# Designing a helical minibinder against an arginine phosphatase

How does a helix get a grip on a surface made mostly of loops, where oily side chains lie among charged and polar ones? Covering a hydrophobic group is usually favorable, but a polar group stripped of its water needs a new partner. That is the problem posed by this site on the low molecular weight protein arginine phosphatase from Bacillota.

The target sequence: MNVLFVCTGNTCRSPMAEGILKNKSKRLSKNIEVKSRGIFAIDNDLPSKNALLAMKGIADISKHRAKKISADDLAWADLVLVMTKAQKNQLLIDYPMFSNKIKLLSEVSTGREKDIKDPFGESLSGYKRTMEELEYHIDRFIEKLEEERE

The starting minibinder, 91 residues long: MSERESLQETAREIVEEFRKELVEAKRNGSSPEEVAEIIRRHVRIVREELDPAEARFMKAFLLFYLIELIVEEDDPEWQKIIEKLEAEVNQ

Modelled complex:
Amino acid sequence: MNVLFVCTGNTCRSPMAEGILKNKSKRLSKNIEVKSRGIFAIDNDLPSKNALLAMKGIADISKHRAKKISADDLAWADLVLVMTKAQKNQLLIDYPMFSNKIKLLSEVSTGREKDIKDPFGESLSGYKRTMEELEYHIDRFIEKLEEERE
Amino acid sequence: MSERESLQETAREIVEEFRKELVEAKRNGSSPEEVAEIIRRHVRIVREELDPAEARFMKAFLLFYLIELIVEEDDPEWQKIIEKLEAEVNQ
């Protein structure tokens, strides 16, 4: 199963989500491949310092380099998970042919549409709260995957 | 440094400064008109500093970032300002 996380810049939310799911997927019987991209990423941007610090003890994302989303990435993905409704809408405009696989992470997690906001400008504790929010939703997503398999 | 790498570095600087300025404006309760002027200033910078293809991409980013920042606002003044800015940027 190929999962693509998408945020705006691919320097915080989506690389954190990628790291979280990659680490947790090691315990799953299902093979899950994970990538992350940004709608407005500048290629080769480093992860934000506070994202790196928030991910300590969770997963090492220091080798991540930002990459702008492409049609090839969307074709590769079985499921595309965005952080906000605005990101979902932008992808539907840019790539309407892939609309059936583009979902809000919070929606597949809890069934409710709730944005996972950009922590830019916040303290390290704000980035940690965002990381914890991502982890919460990814745990619920994994639970749903395991339920559907049984 | 190649021309492409120099343009990407300029784009990074613009993005960083723009995001700082918008976050501060929101924290300070800036009016929609004050925020619109921040966007217009950065559109001018983008047009002056980047080639046409990169400038078009960056202008789309500036508008998208504003939309994301205010998505929970129910004030119709914000929607009016976004529509006006979209028309100005897409000329």

The binder meets the target mainly through helices 1 and 3. Each design makes one or two substitutions in the best binder so far, called the parent. All structures and outcomes here are computed predictions, judged at the interface, and none is measured.

## Ala60Phe and Phe61Met

Ala60Phe with Phe61Met probably makes no difference to predicted binding. On helix 3, the new Phe60 lies against the target's Phe40, just as the much smaller alanine does. Met61 also keeps Phe40 but trades the target's Thr8 for Ile42, while the binder's Tyr65 picks up Thr8. The reshuffle brings no net gain, and the starting design remains the parent.

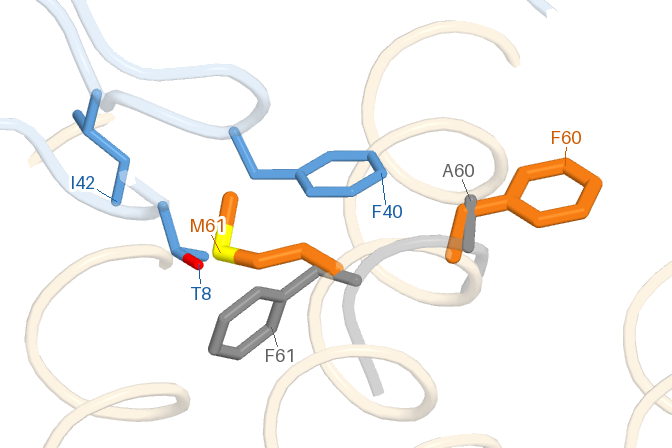
Phe61Met and Ala60Phe, with old side chains in gray, new ones in orange, and the target's Thr8, Phe40 and Ile42 in blue. These views use one predicted model apiece and draw its polar contacts as dashes; the text follows the consensus of the predictions, so the two can differ.

## Phe57Trp

With the parent as the baseline, Phe57Trp leaves predicted affinity about level. Phe57, on helix 3, rests against the target's Phe40 and Lys68. The larger tryptophan ring keeps both and reaches Ala41 and Ile42 too, so phenylalanine seems to cover the useful surface already. The substitution is not kept.

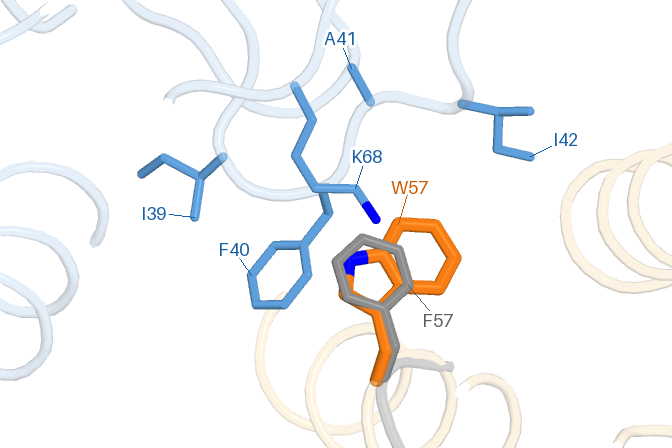
Phe57Trp beside the target's Ile39, Phe40, Ala41, Ile42 and Lys68.

## Ala60Arg

With Ala60Arg, the modelled binder may well hold the target just as before. Arginine stays against the target's Phe40 and adds a salt bridge to Asp94. The cost of dehydrating the charges and ordering a flexible side chain may cancel the attraction. The parent keeps alanine.

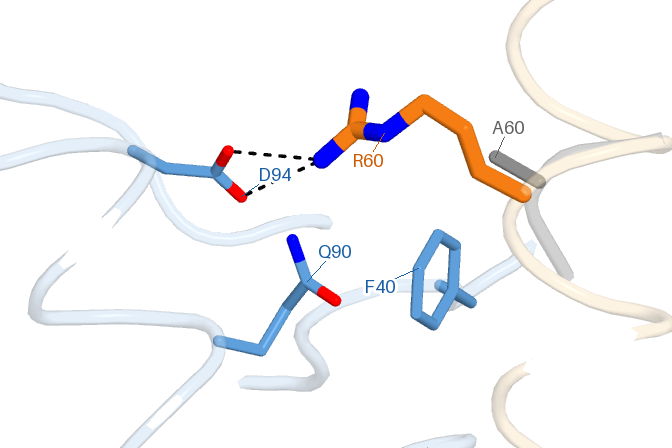
Ala60Arg with the target's Phe40, Gln90 and Asp94.

## Arg12Val and Phe57Tyr

Arg12Val with Phe57Tyr is predicted to impair binding severely. From helix 1, Arg12 lies along the target's Ile42 and Asp45, forms a salt bridge with Asp45 and hydrogen bonds to the backbone of Asp43. Valine retains only the Ile42 contact.

Tyr57 keeps phenylalanine's partners and adds hydrogen bonds to the target's backbone at Phe40 and Ala41. The lost arginine is therefore the likelier cause, although neither change is tested alone. Both are dropped.

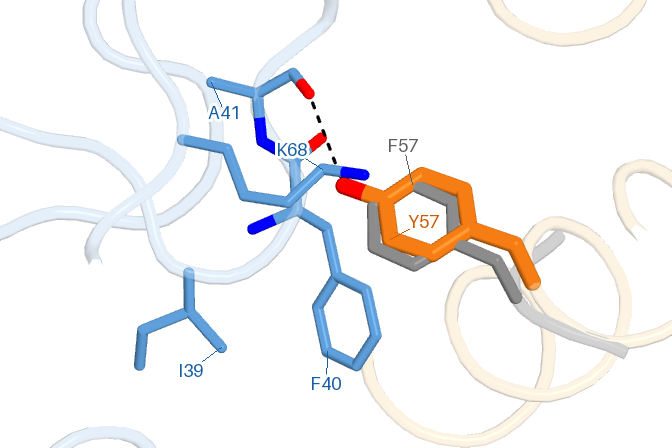
Phe57Tyr near the target's Ile39, Phe40, Ala41 and Lys68.

## Phe64Leu and Glu68Asp

Relative to the parent, Phe64Leu with Glu68Asp sharply lowers computed affinity. On helix 3, Phe64 spans the target's Thr8, Phe40, Ala86, Gln87 and Gln90. Leucine keeps most of these, losing Gln90 and gaining Ile39.

Glu68 hydrogen bonds to the target's Thr8, Thr84 and Gln87. Aspartate, one carbon shorter, holds only Thr8 of the three, and although it pairs with the target's Arg13, it also sits near the like-charged Asp118. Either the missing ring or the shorter reach could be responsible, and the parent stands.

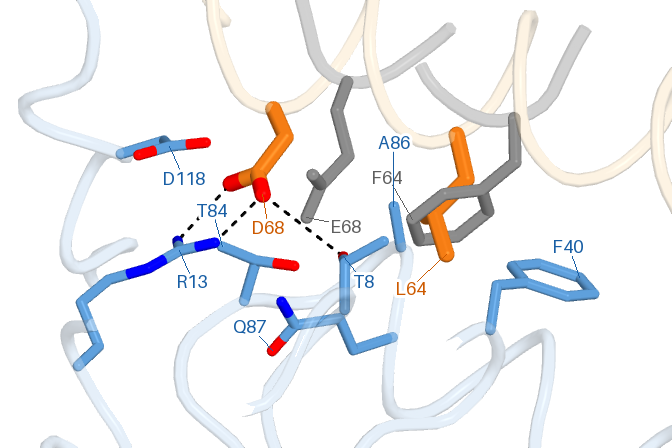
Phe64Leu and Glu68Asp among the target's Thr8, Arg13, Phe40, Thr84, Ala86, Gln87 and Asp118.

## Phe61Ala

With Phe61Ala, the binder may well bind more avidly, according to the prediction. Phe61 touches the target's Thr8 and Phe40, whereas alanine touches only Phe40. The binder's Tyr65 now meets Thr8, its Val23 reaches the target's Gly121, and its Glu68 comes near the target's Asp118.

Removing bulk may let helix 3 settle more comfortably. However, the same neighboring contacts appear with Ala60Phe and Phe61Met without any benefit, so they cannot be the whole explanation. This design becomes the parent.

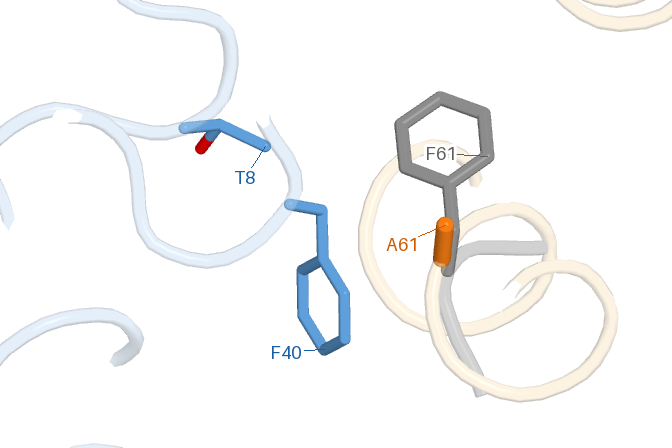
Phe61Ala facing the target's Thr8 and Phe40.

## Gln8Val and Ala60Val

Gln8Val with Ala60Val probably impairs binding in the model. Position 8 on helix 1 only grazes the target, at Asp43 as glutamine and at Ile42 as valine. Position 60 meets the target's Phe40 either way, so the contacts do not explain the loss. Valine branches close to the backbone and tends to suit helices poorly, which could matter at either site. Neither substitution is kept.

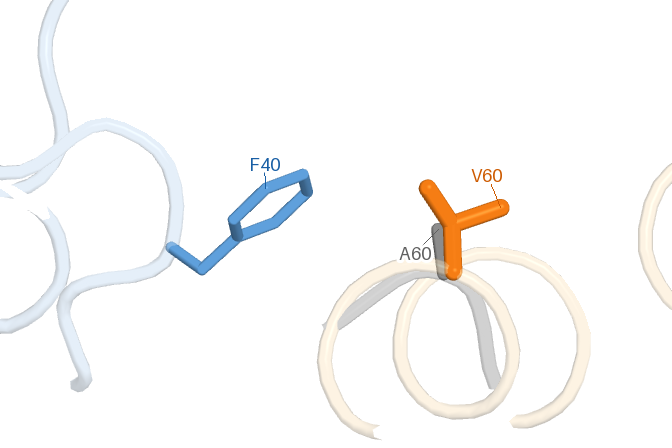
Ala60Val next to the target's Phe40.

## Phe57His and Tyr65Leu

Compared with the parent, Phe57His with Tyr65Leu greatly lowers predicted affinity. Histidine hydrogen bonds to the target's Lys68 but gives up phenylalanine's packing against that residue and Phe40. Two turns along helix 3, Leu65 only brushes the target's Thr8, where tyrosine sits snugly. Weaker packing at either position could account for the drop, and both original rings stay.

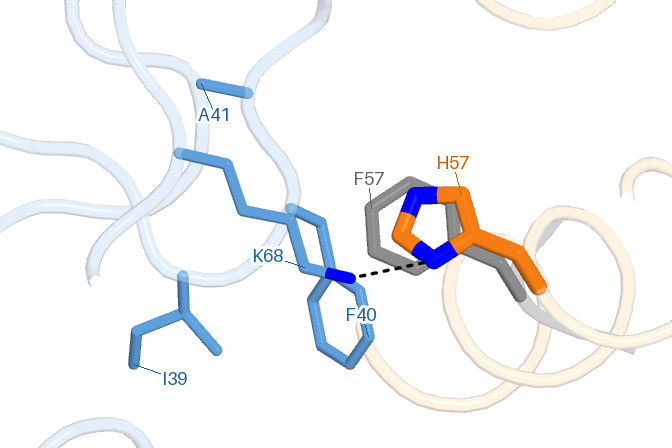
Phe57His with the target's Ile39, Phe40, Ala41 and Lys68.

## Ala11Ser

With Ala11Ser, the binder is expected to bind much as before. Both side chains on helix 1 just skim the target's Ile42, and the added hydroxyl finds no partner across the interface. The parent is unchanged.

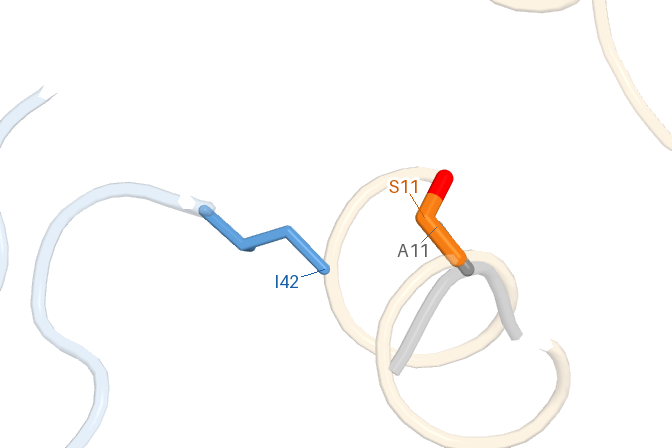
Ala11Ser near the target's Ile42.

## Glu16Asp and Arg19Thr

Glu16Asp with Arg19Thr probably weakens modelled binding a great deal. On helix 1, Arg19 forms a salt bridge with the target's Asp118 and lies against Phe120. Threonine preserves the Phe120 contact but has no charge to offer. Asp16 loses glutamate's faint touch on Phe120, and the binder's Glu68 loses its hydrogen bond to the target's Thr8 while gaining contact with Thr84.

The broken salt bridge is the most plausible cause, though the pair does not isolate it. Neither change carries forward.

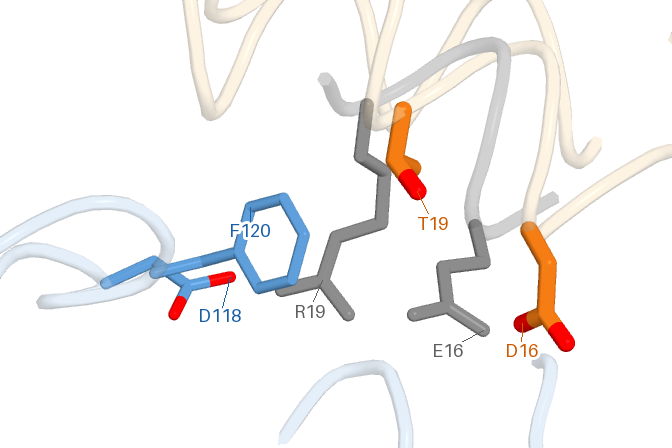
Arg19Thr and Glu16Asp opposite the target's Asp118 and Phe120.

## Glu73Tyr

Glu73Tyr keeps computed affinity at about the parent's level. Glu73, in a binder loop, forms a salt bridge with the target's Lys85 but also lies near the negative Asp115. Tyrosine makes no lasting contact, so an attraction and a repulsion may simply disappear together. Glutamate stays.

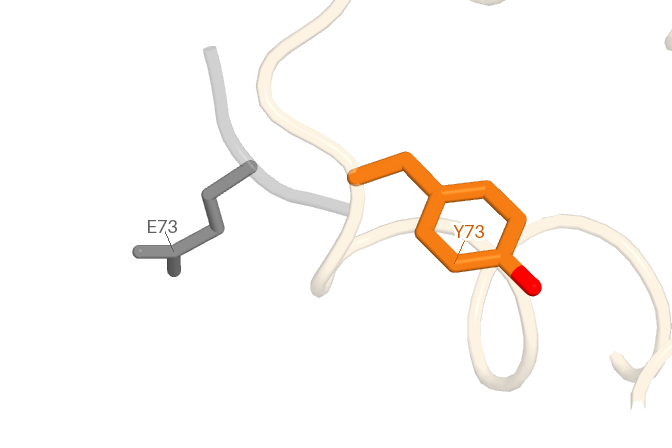
Glu73Tyr, with the old binder laid onto the new pose and no target residue near enough to draw.

## Glu68Ile and Glu73Asp

With Glu68Ile and Glu73Asp, the binder is predicted to bind far less avidly. The variant cannot be placed reliably on the target, so its contacts are unknown. In the parent, Glu68 hydrogen bonds to the target's Thr8, Thr84 and Gln87 and pairs with Arg13, none of which isoleucine can do. Since position 73 tolerates tyrosine, the loss of Glu68 is the stronger suspect. Both substitutions are discarded.

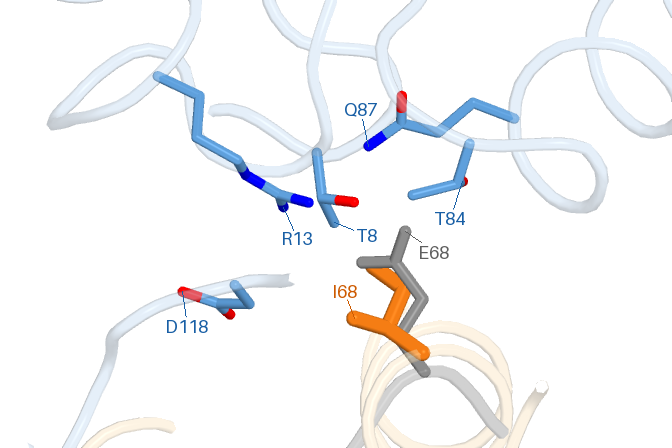
Glu68Ile, laid onto the parent's pose, with the target's Thr8, Arg13, Thr84, Gln87 and Asp118.

## Val23His and Asp74Lys

Val23His with Asp74Lys probably improves predicted binding. On helix 1, Val23 touches the target's Phe120 and Gly121, while histidine touches only Phe120. Loop position 74 has no consistent target contact before or after. The binder's Glu68 loses its hydrogen bond to the target's Gln87, but gains contact with Ala86 and is no longer close to Asp118.

A ring may suit Phe120 better, or the pair may ease charge repulsion, but neither substitution can be credited alone. Both enter the new parent.

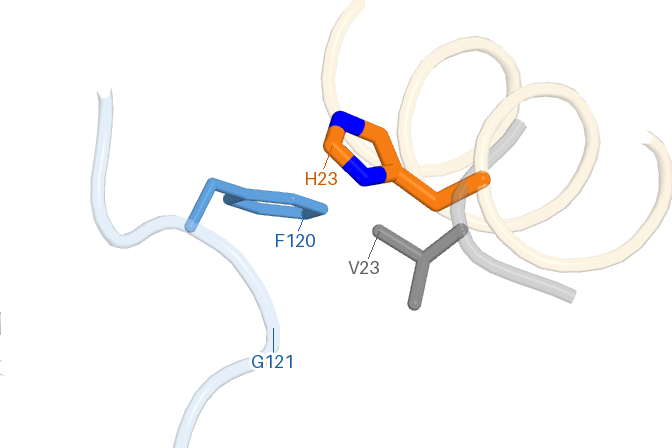
Val23His beside the target's Phe120 and Gly121.

## Tyr65Gln

Against this parent, Tyr65Gln steeply lowers predicted affinity. Tyrosine leans from helix 3 onto the target's Thr8, whereas the flexible, polar glutamine finds no stable contact. This single change shows that position 65 matters, perhaps because a broad ring fills space beside the small Ala61. It also suggests that Tyr65Leu contributes to the loss seen alongside Phe57His. Tyrosine is retained.

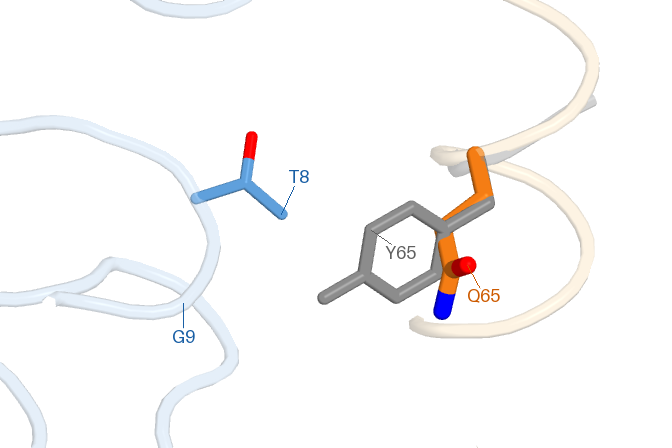
Tyr65Gln near the target's Thr8 and Gly9.

## Ala60Gly

With Ala60Gly, the modelled binder may well bind just as before. Removing the methyl group leaves only a glancing contact with the target's Phe40. As with arginine here, the result suggests that this position contributes little, and alanine stays.

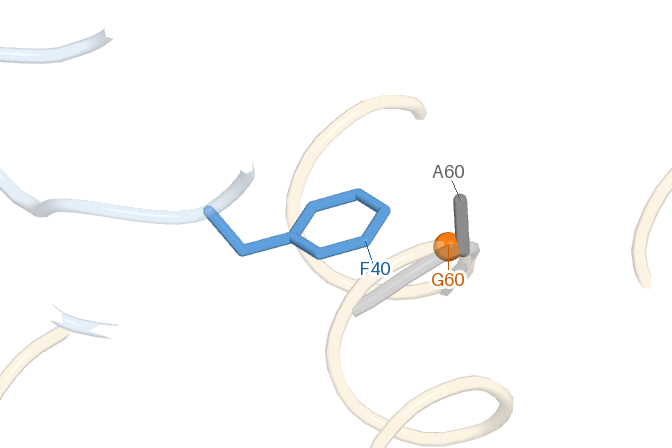
Ala60Gly beside the target's Phe40.

## Glu16His

Glu16His probably makes no difference to computed binding. In this parent, Glu16 has no persistent target contact, while histidine reaches from helix 1 to the target's Phe120. The binder's Arg19 and His23 already touch that ring, which may leave little to gain. The substitution is not adopted.

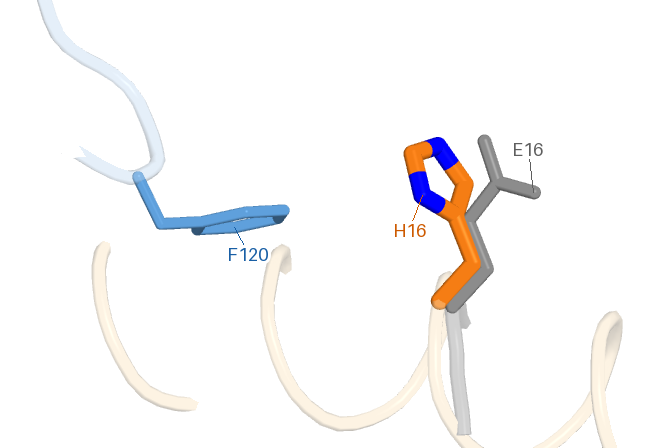
Glu16His with the target's Phe120.

## What this target wants from a binder

The best design carries Phe61Ala, Val23His and Asp74Lys. It is predicted to bind far better than the start, with a confidently modelled interface.

Its sequence: MSERESLQETAREIVEEFRKELHEAKRNGSSPEEVAEIIRRHVRIVREELDPAEARFMKAALLFYLIELIVEEKDPEWQKIIEKLEAEVNQ

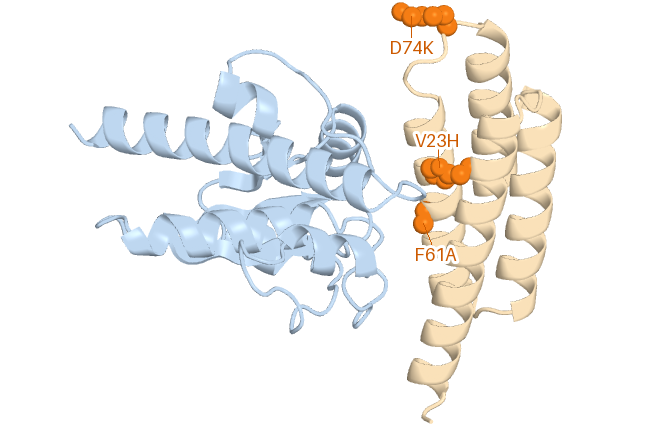
The whole final complex, with the target in pale blue, the binder in pale orange and side chains that differ from the start as orange spheres.

On helix 1, the predictions favor long, positive side chains that combine packing with a salt bridge: Arg12 at the target's Ile42 and Asp45, and Arg19 at its Asp118 and Phe120. They also favor the binder's His23 against Phe120, in combination with Lys74.

On helix 3, they favor aromatic packing, with Phe57 or tryptophan on the target's Phe40 and Lys68, Phe64 spanning its Phe40 and the helix around Gln87, and Tyr65 on its Thr8. Binder position 61 does better with alanine than phenylalanine. Position 68 appears to need glutamate's charge and reach to engage the target's Thr8, Arg13 and Thr84. The preferences at 61 and 65 rest on single substitutions, while the others are largely inferred from pairs.

The predictions argue against shortening the two arginines or Glu68, making position 68 hydrophobic, replacing helix 3's rings at 57, 64 and 65 with smaller or more polar groups, and placing valines at both 8 and 60. Extra contacts from binder positions 16, 57 and 60 bring no predicted gain, so touching more of this target is not enough by itself.